The surface this antibody covers on gamma-aminobutyric acid receptor-associated protein-like 2 is made of a largely hydrophobic helix near the end of the chain, a patch of neighbouring strand, and a loop with several polar side chains. The binder is an Fv, a pair of heavy and light variable domains. All structures and outcomes here are computed predictions, and none comes from a laboratory measurement.

Target sequence: MKWMFKEDHSLEHRCVESAKIRAKYPDRVPVIVEKVSGSQIVDIDKRKYLVPSDITVAQFMWIIRKRIQLPSEKAIFLFVDKTVPQSSLTMGHALREGKKMKMDYLYVAYSGENHFWLLRAIAG

Starting Fv: VH: QVQLVQSGAEVKKPGSSVKVSCKASGGTDTNYIVSWVRQAPGQGLEYLGWIFLDRLVTKYNEKFKGRVTITADKSTSTAYMELSSLRSEDTAVYYCARKILTFNPDKNEQYWGQGTMVTVSS VL: DVVMTQSPLSLPVTLGQPASISCRSSQSLVDIDGDNYLYWFQQRPGQSPRRLIYKASNRSSGVPDRFSGSGSGTDFTLKISRVEAEDVGVYYCMQALQFPPTFGQGTKLEIK

Backbone model:
Amino acid sequence: MKWMFKEDHSLEHRCVESAKIRAKYPDRVPVIVEKVSGSQIVDIDKRKYLVPSDITVAQFMWIIRKRIQLPSEKAIFLFVDKTVPQSSLTMGHALREGKKMKMDYLYVAYSGENHFWLLRAIAG
Amino acid sequence: QVQLVQSGAEVKKPGSSVKVSCKASGGTDTNYIVSWVRQAPGQGLEYLGWIFLDRLVTKYNEKFKGRVTITADKSTSTAYMELSSLRSEDTAVYYCARKILTFNPDKNEQYWGQGTMVTVSS
Amino acid sequence: DVVMTQSPLSLPVTLGQPASISCRSSQSLVDIDGDNYLYWFQQRPGQSPRRLIYKASNRSSGVPDRFSGSGSGTDFTLKISRVEAEDVGVYYCMQALQFPPTFGQGTKLEIK
């Protein structure tokens, strides 16, 4: 997936900014939310979020649903590091597990479709 | 440690259906995918479809669309594959495979069932 | 569907010697991030398949370091540096970039 936020900001700048935010708000997670390219779901109008580290992926999914005004019958899928996080995982745990290097933002992609992303997960 | 145990071998007549089960032991997590793959005698591997257990979402290979149904029972950690309108060409060993969705490369494991022989003959 | 072509289909090898298996895809298997969705499986006689290599070059847990994968785009190779008796079986490549995942024909490895 191509991240517009990564195109607009260097790795160094993102990591410095994220580190400053985490130092100022140690109980929060700085998150970038973008739609998966080619998904038919509504685009989100805000990409930068500062979320409590103790809310779950399920609770954050609800925040995104409300932000894009997604009808209750429409599906949404969240992806971190090219995989689907467990719904009960906290955003703080997702940040720690989803990052292999440096103090970058937590990147969350969303889609109304699942087959490409789940395919990438089934084989490893 | 996860083990996948499949139901026993079956002999079926053409036109009938078969339902193969795949039970996982040693875990209660639903954040995983079960895939179904088959292997005709002396042949290679062919992918049938998958189910994502967390939301019971499925995807089927178009070659088998209309004949393959994949379901699961979260309470028993059991996935099922049903193949209808059986033909002699469906004679194969049917495997389930399980992959937990994880970010951790050290837990990027995939487990396979022992296989279920389905023989379709008149 | 993406077509996966393996060579050789039969590979007799002297115990302790290296072995090499080629896999070619009809389409590129690399994504925008540079990951190659190419996988290697081993099926020992009478057993279920076992994943050896994921994303072209990463060994699965418990796979000996004598197994290595390489390649990118459309051309991939599985190498065994020193073949052991337990390596007898059929080896398959598989792509997982496009649904459905598709397998090569298999390479039967035998000890001469």

Numbering is sequential along each chain, with no antibody scheme applied. Binder residues are labelled heavy or light, and all others belong to the target. Each mutant is made from and compared with the reference, the best design so far, which is initially the starting Fv.

The first mutant pairs heavy p.Asp29Tyr with light p.Pro101Leu and, set against the reference, is predicted to be a weaker binder. In the reference, heavy Asp29 in CDR-H1 hydrogen-bonds to Gln86 in the target's loop, and light Pro101 in CDR-L3 rests against Leu119 in the helix. The mutant cannot be placed reliably on the target, so its contacts are unknown and neither change can be singled out.

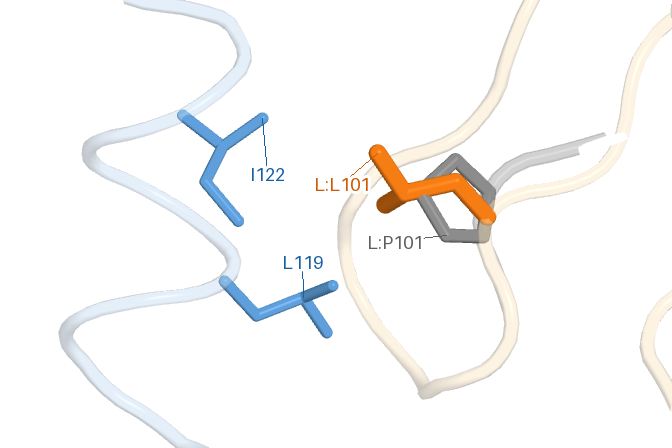
Light p.Pro101Leu beside Leu119 and Ile122, with the old side chain in gray, the new one in orange and the target's residues in blue. These views use one predicted model apiece and draw its polar contacts as dashes; only those that persist from model to model count as bonds in the text.

On this prediction, heavy p.Lys99Tyr would make binding much weaker. Heavy Lys99, at the base of CDR-H3, lies against Ile122. A rigid ring may not fit where a slender, flexible side chain does, though the modelled complex is too uncertain to confirm that.

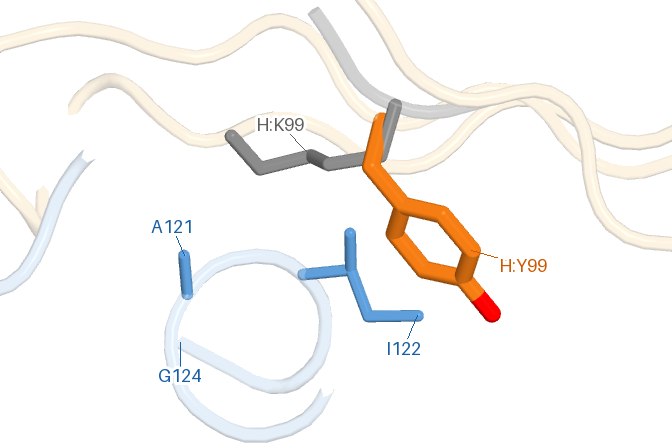
Heavy p.Lys99Tyr with target Ala121, Ile122 and Gly124.

The expected effect of heavy p.Asn104Asp is that binding gets stronger. This CDR-H3 asparagine has no lasting contact with the target, whereas the aspartate sits against Lys82, whose positive charge may suit it. Elsewhere, heavy Asp54 gains hydrogen bonds to Ser87 and heavy Phe52 trades Leu118 for Phe77, while heavy Asp29 loses its bond to Gln86 and heavy Ile33 leaves Leu118. The benefit may therefore come from a wider resettling of the interface. This mutant becomes the reference.

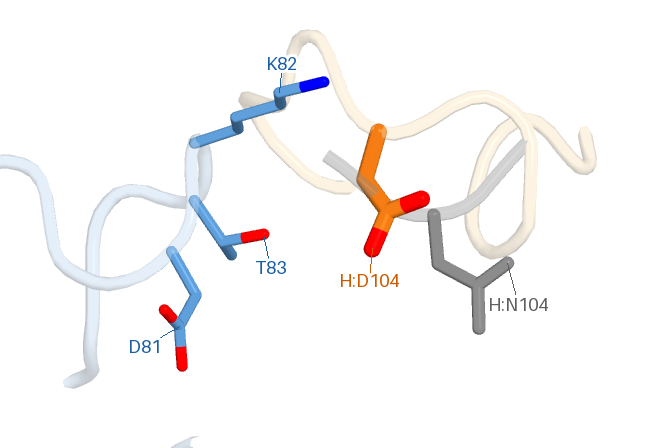
Heavy p.Asn104Asp with target Asp81, Lys82 and Thr83, the old binder overlaid on the new pose.

Basically, heavy p.Lys99Trp pushes predicted binding downward. In the current reference, heavy Lys99 hydrogen-bonds to the backbone of Ala121 and touches Ile122 and Ala123. Tryptophan engages only Ile122, including a bond to its backbone, and contacts gained elsewhere do not compensate. Since both aromatic replacements fare poorly, lysine's flexibility and charge probably suit the exposed carbonyls at the end of the helix.

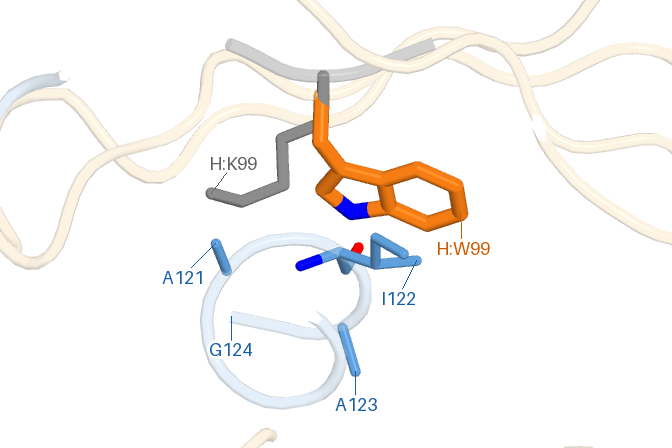
Heavy p.Lys99Trp with target Ala121, Ile122, Ala123 and Gly124.

The computed effect of heavy p.Thr102Phe on binding, judged against the reference, is a large reduction. Heavy Thr102 in CDR-H3 nestles against Thr83 and hydrogen-bonds both to it and to the backbone of Lys82. Phenylalanine has no hydroxyl and is far bulkier, which could spoil that fit, but no dependable arrangement emerges for the mutant.

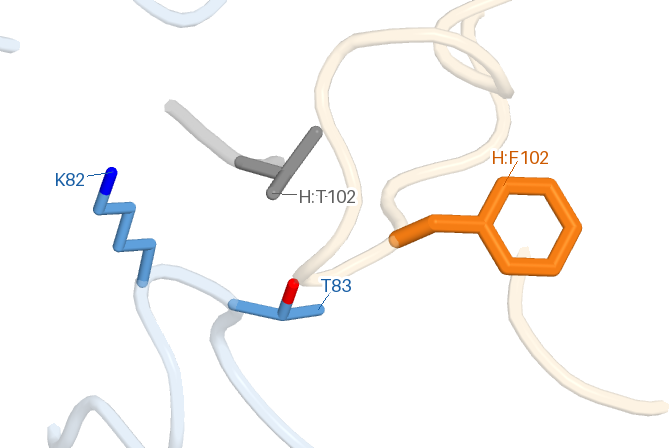
Heavy p.Thr102Phe with target Lys82 and Thr83, the mutant overlaid on the earlier design's pose.

The heavy p.Val57Ile mutant, set against the reference, is modelled as a stronger binder. In CDR-H2, heavy Val57 touches Ala75, while the isoleucine meets Phe77 on the strand. One extra carbon plausibly gives it better hydrophobic contact with that ring. The change is carried forward.

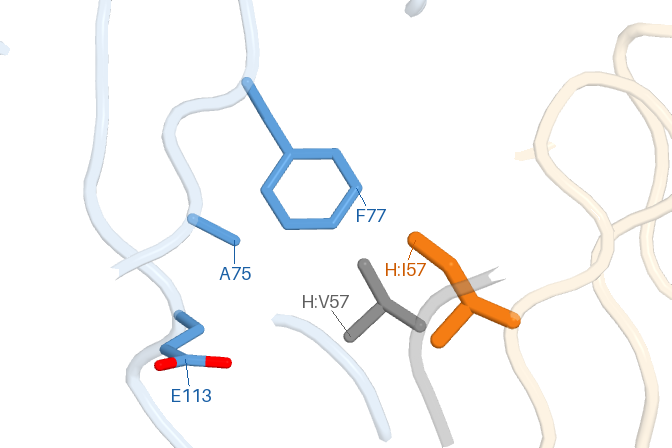
Heavy p.Val57Ile with target Ala75, Phe77 and Glu113.

On this prediction, heavy p.Thr102Ser would make binding far weaker. Serine keeps a hydroxyl, yet it loses threonine's hydrogen bonds to Lys82 and Thr83 and only grazes Thr83. Other contacts rearrange too, and heavy Lys99 loses its bond to Ala121. With a larger and a smaller residue both costly, the likely lesson is that threonine's compact, branched shape holds this segment in position for hydrogen bonding.

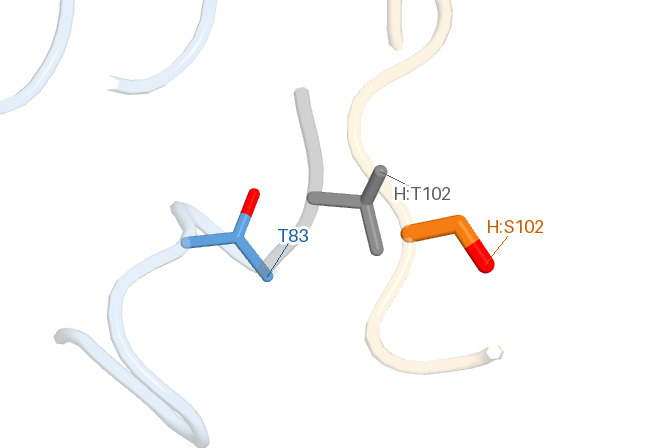
Heavy p.Thr102Ser with target Thr83, the old binder overlaid on the new pose.

The expected effect of heavy p.Val34Ile together with heavy p.Phe103Met is that binding gets stronger. Heavy position 34, in CDR-H1, makes no persistent target contact with either side chain. In CDR-H3, heavy Phe103 lies against Phe79, Trp117 and Ala121, whereas methionine lies along Arg120 and Ala121, and both form a backbone-to-backbone hydrogen bond with Lys82. This comparison cannot divide the credit, and both changes enter the reference.

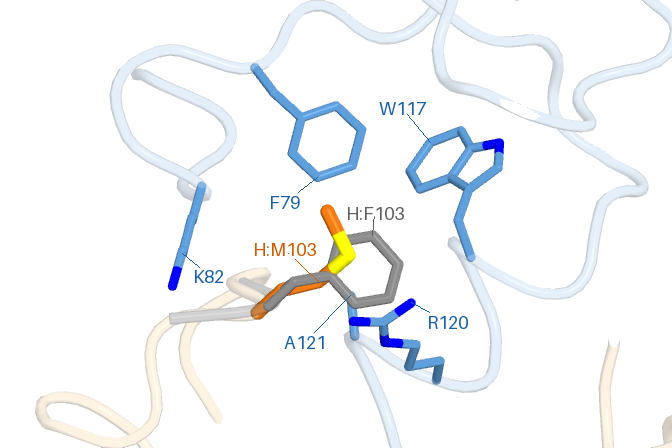
Heavy p.Phe103Met with target Phe79, Lys82, Trp117, Arg120 and Ala121.

Basically, light p.Ile32Pro leaves predicted binding about where it is. Isoleucine and proline at this CDR-L1 position both touch Phe116 on the helix, so either nonpolar surface appears adequate. The reference keeps its isoleucine.

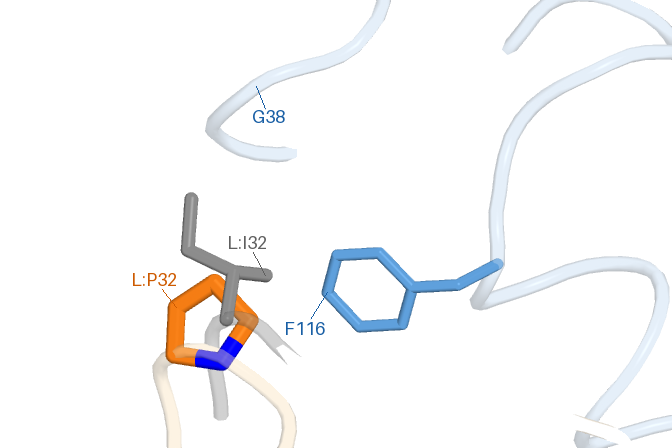
Light p.Ile32Pro with target Gly38 and Phe116.

The modelled effect of heavy p.Asp104Gly on binding, judged against the reference, is a steep reduction. Heavy Asp104 now sits near Asp81, a pairing of like charges that does not explain its value. Glycine only brushes Asp81 and Glu97, and the binder shifts, losing contacts with Gln86 and Phe77 while gaining others. Glycine's backbone freedom may unsettle CDR-H3.

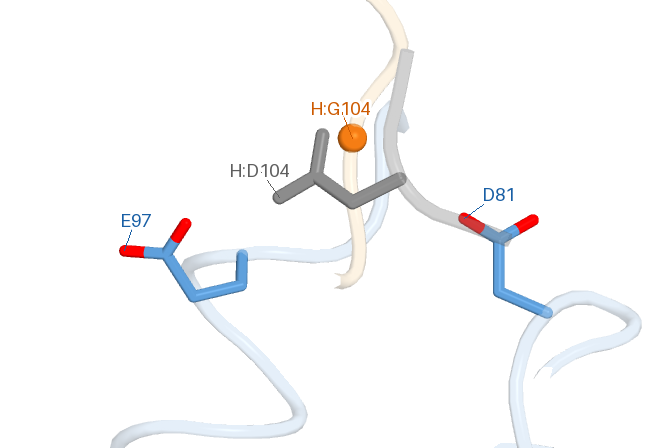
Heavy p.Asp104Gly with target Asp81 and Glu97, the old binder overlaid on the new pose.

The mutant carrying heavy p.Asp29Leu and light p.Pro101Val is predicted to be a weaker binder than the reference. Heavy Leu29 makes fuller contact with Gln86 than the aspartate does, but neighbouring heavy Thr30 loses its backbone hydrogen bond to that residue. Light Val101 hardly reaches Leu119, which proline sits against, and heavy Lys99 loses touch with Gly124. Either change could be responsible.

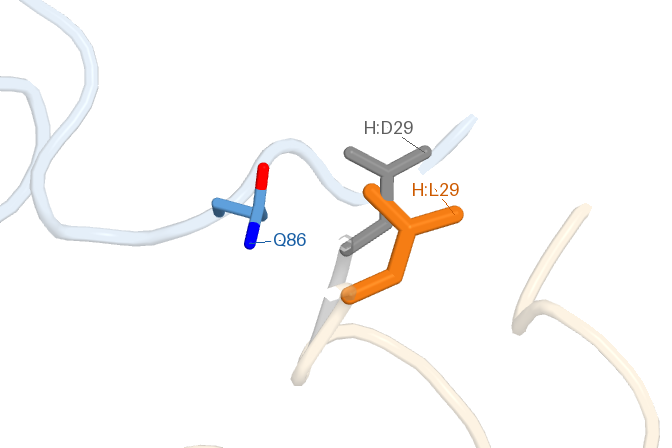
Heavy p.Asp29Leu with target Gln86.

On this prediction, heavy p.Pro105Gln would make binding weaker. Neither residue keeps a contact with the target, but nearby heavy Met103 comes away from Arg120 and Ala121. Gains that include a salt bridge from heavy Lys107 to Asp81 do not make up the difference. Proline probably contributes by restraining the shape of CDR-H3.

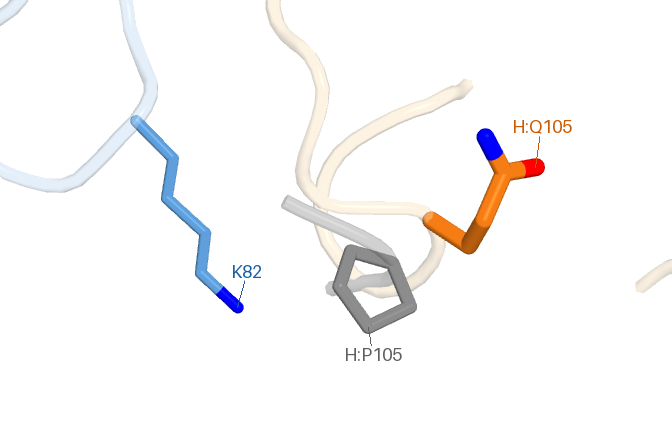
Heavy p.Pro105Gln with target Lys82.

The expected effect of heavy p.Met103Phe with light p.Leu97Phe is that binding gets weaker. Heavy Phe103 returns to Phe79 and Trp117 and gives up Arg120, keeping Ala121 and the backbone bond to Lys82. In CDR-L3, light Leu97 skims Leu119, while its replacement finds no stable partner. These contacts alone do not show which change carries the cost.

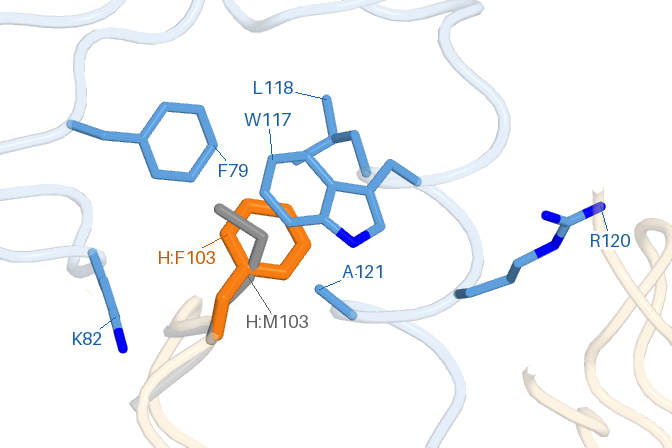
Heavy p.Met103Phe with target Phe79, Lys82, Trp117, Leu118, Arg120 and Ala121.

Basically, heavy p.Met103Phe alone pushes predicted binding neither up nor down to any clear degree. It makes the same exchange of contacts and keeps the Lys82 bond, so both hydrophobic side chains seem to serve, and the reference retains methionine. This points to light p.Leu97Phe as the liability in the previous mutant. It also suggests that heavy p.Val34Ile contributes to the earlier paired gain, although no target contact explains how.

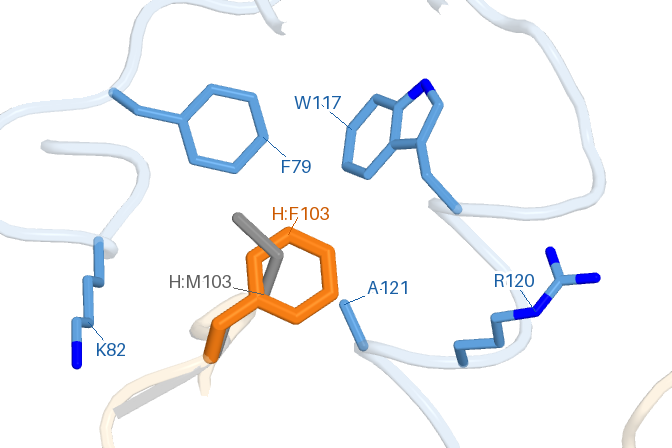
Heavy p.Met103Phe with target Phe79, Lys82, Trp117, Arg120 and Ala121.

The computed effect of heavy p.Lys59Ala on binding, judged against the reference, is a reduction. Heavy Lys59 in CDR-H2 hydrogen-bonds to Asn114, just ahead of the helix. Alanine has neither the reach nor the polar tip, and the missing bond is a plausible cause, though heavy Lys99 also loses contact with Gly124.

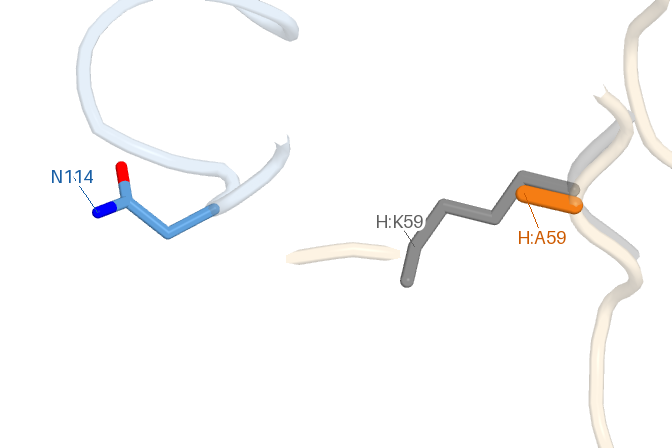
Heavy p.Lys59Ala with target Asn114.

The heavy p.Asp54Gln mutant, set against the reference, is modelled as a weaker binder. Heavy Asp54 in CDR-H2 tucks against Gln86 and Ser87, hydrogen-bonding to the serine's backbone and side chain. Glutamine still touches Ser87 but bonds to the backbone of Pro85 instead. A short carboxylate seems better placed than a longer amide to accept hydrogen bonds from the serine.

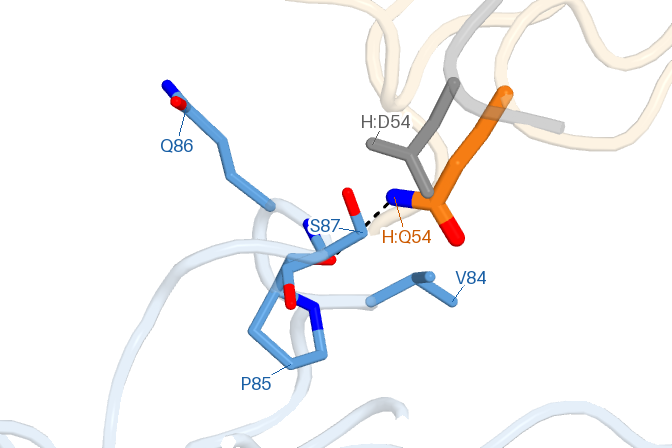
Heavy p.Asp54Gln with target Val84, Pro85, Gln86 and Ser87.

The best design of the series carries p.Val34Ile, p.Val57Ile, p.Phe103Met and p.Asn104Asp, all in the heavy chain. It is predicted to bind far more strongly than the starting Fv, and its interface is modelled with confidence.

Final Fv: VH: QVQLVQSGAEVKKPGSSVKVSCKASGGTDTNYIISWVRQAPGQGLEYLGWIFLDRLITKYNEKFKGRVTITADKSTSTAYMELSSLRSEDTAVYYCARKILTMDPDKNEQYWGQGTMVTVSS VL: DVVMTQSPLSLPVTLGQPASISCRSSQSLVDIDGDNYLYWFQQRPGQSPRRLIYKASNRSSGVPDRFSGSGSGTDFTLKISRVEAEDVGVYYCMQALQFPPTFGQGTKLEIK

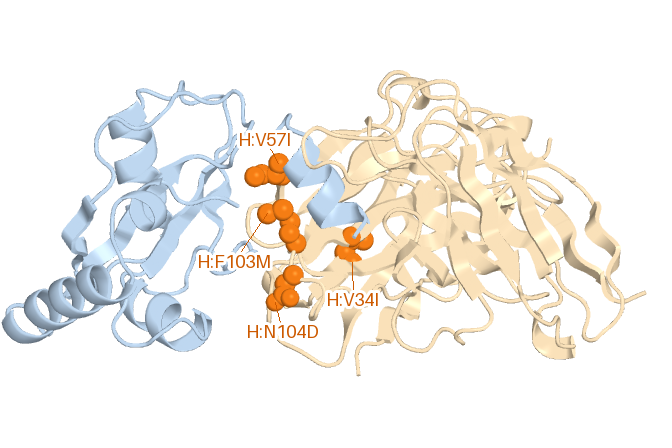
The whole final complex, with the target in pale blue, the binder in pale orange and the side chains that differ from the start as orange spheres.

The predictions favor a binder whose CDR-H3 closely follows the target's loop from Lys82 to Val84. Heavy Leu101 and Met103 supply backbone hydrogen bonds and hydrophobic contact, with phenylalanine about as good as methionine, and between them heavy position 102 calls for threonine's hydroxyl and branch. Lysine is preferred at heavy 99, where it meets the end of the helix. Aspartate at heavy 104, proline at heavy 105 and probably isoleucine at heavy 34 are favored too, perhaps for the shape they give the binder.

In CDR-H2, the predictions favor a short acid at heavy 54 for Ser87, isoleucine at heavy 57 for Phe77, and a long hydrogen-bond donor at heavy 59 for Asn114. The helix takes nonpolar partners: heavy Trp50 for Leu118 and Ile122, light Phe99 and Pro101 for Leu119, and isoleucine or proline at light 32 for Phe116. The changes to avoid are aromatic rings at heavy 99, phenylalanine or serine at heavy 102, more flexible residues at heavy 104 and 105, and probably phenylalanine at light 97. Replacing heavy Asp29 and light Pro101 together is also disfavored, though their separate contributions remain unresolved.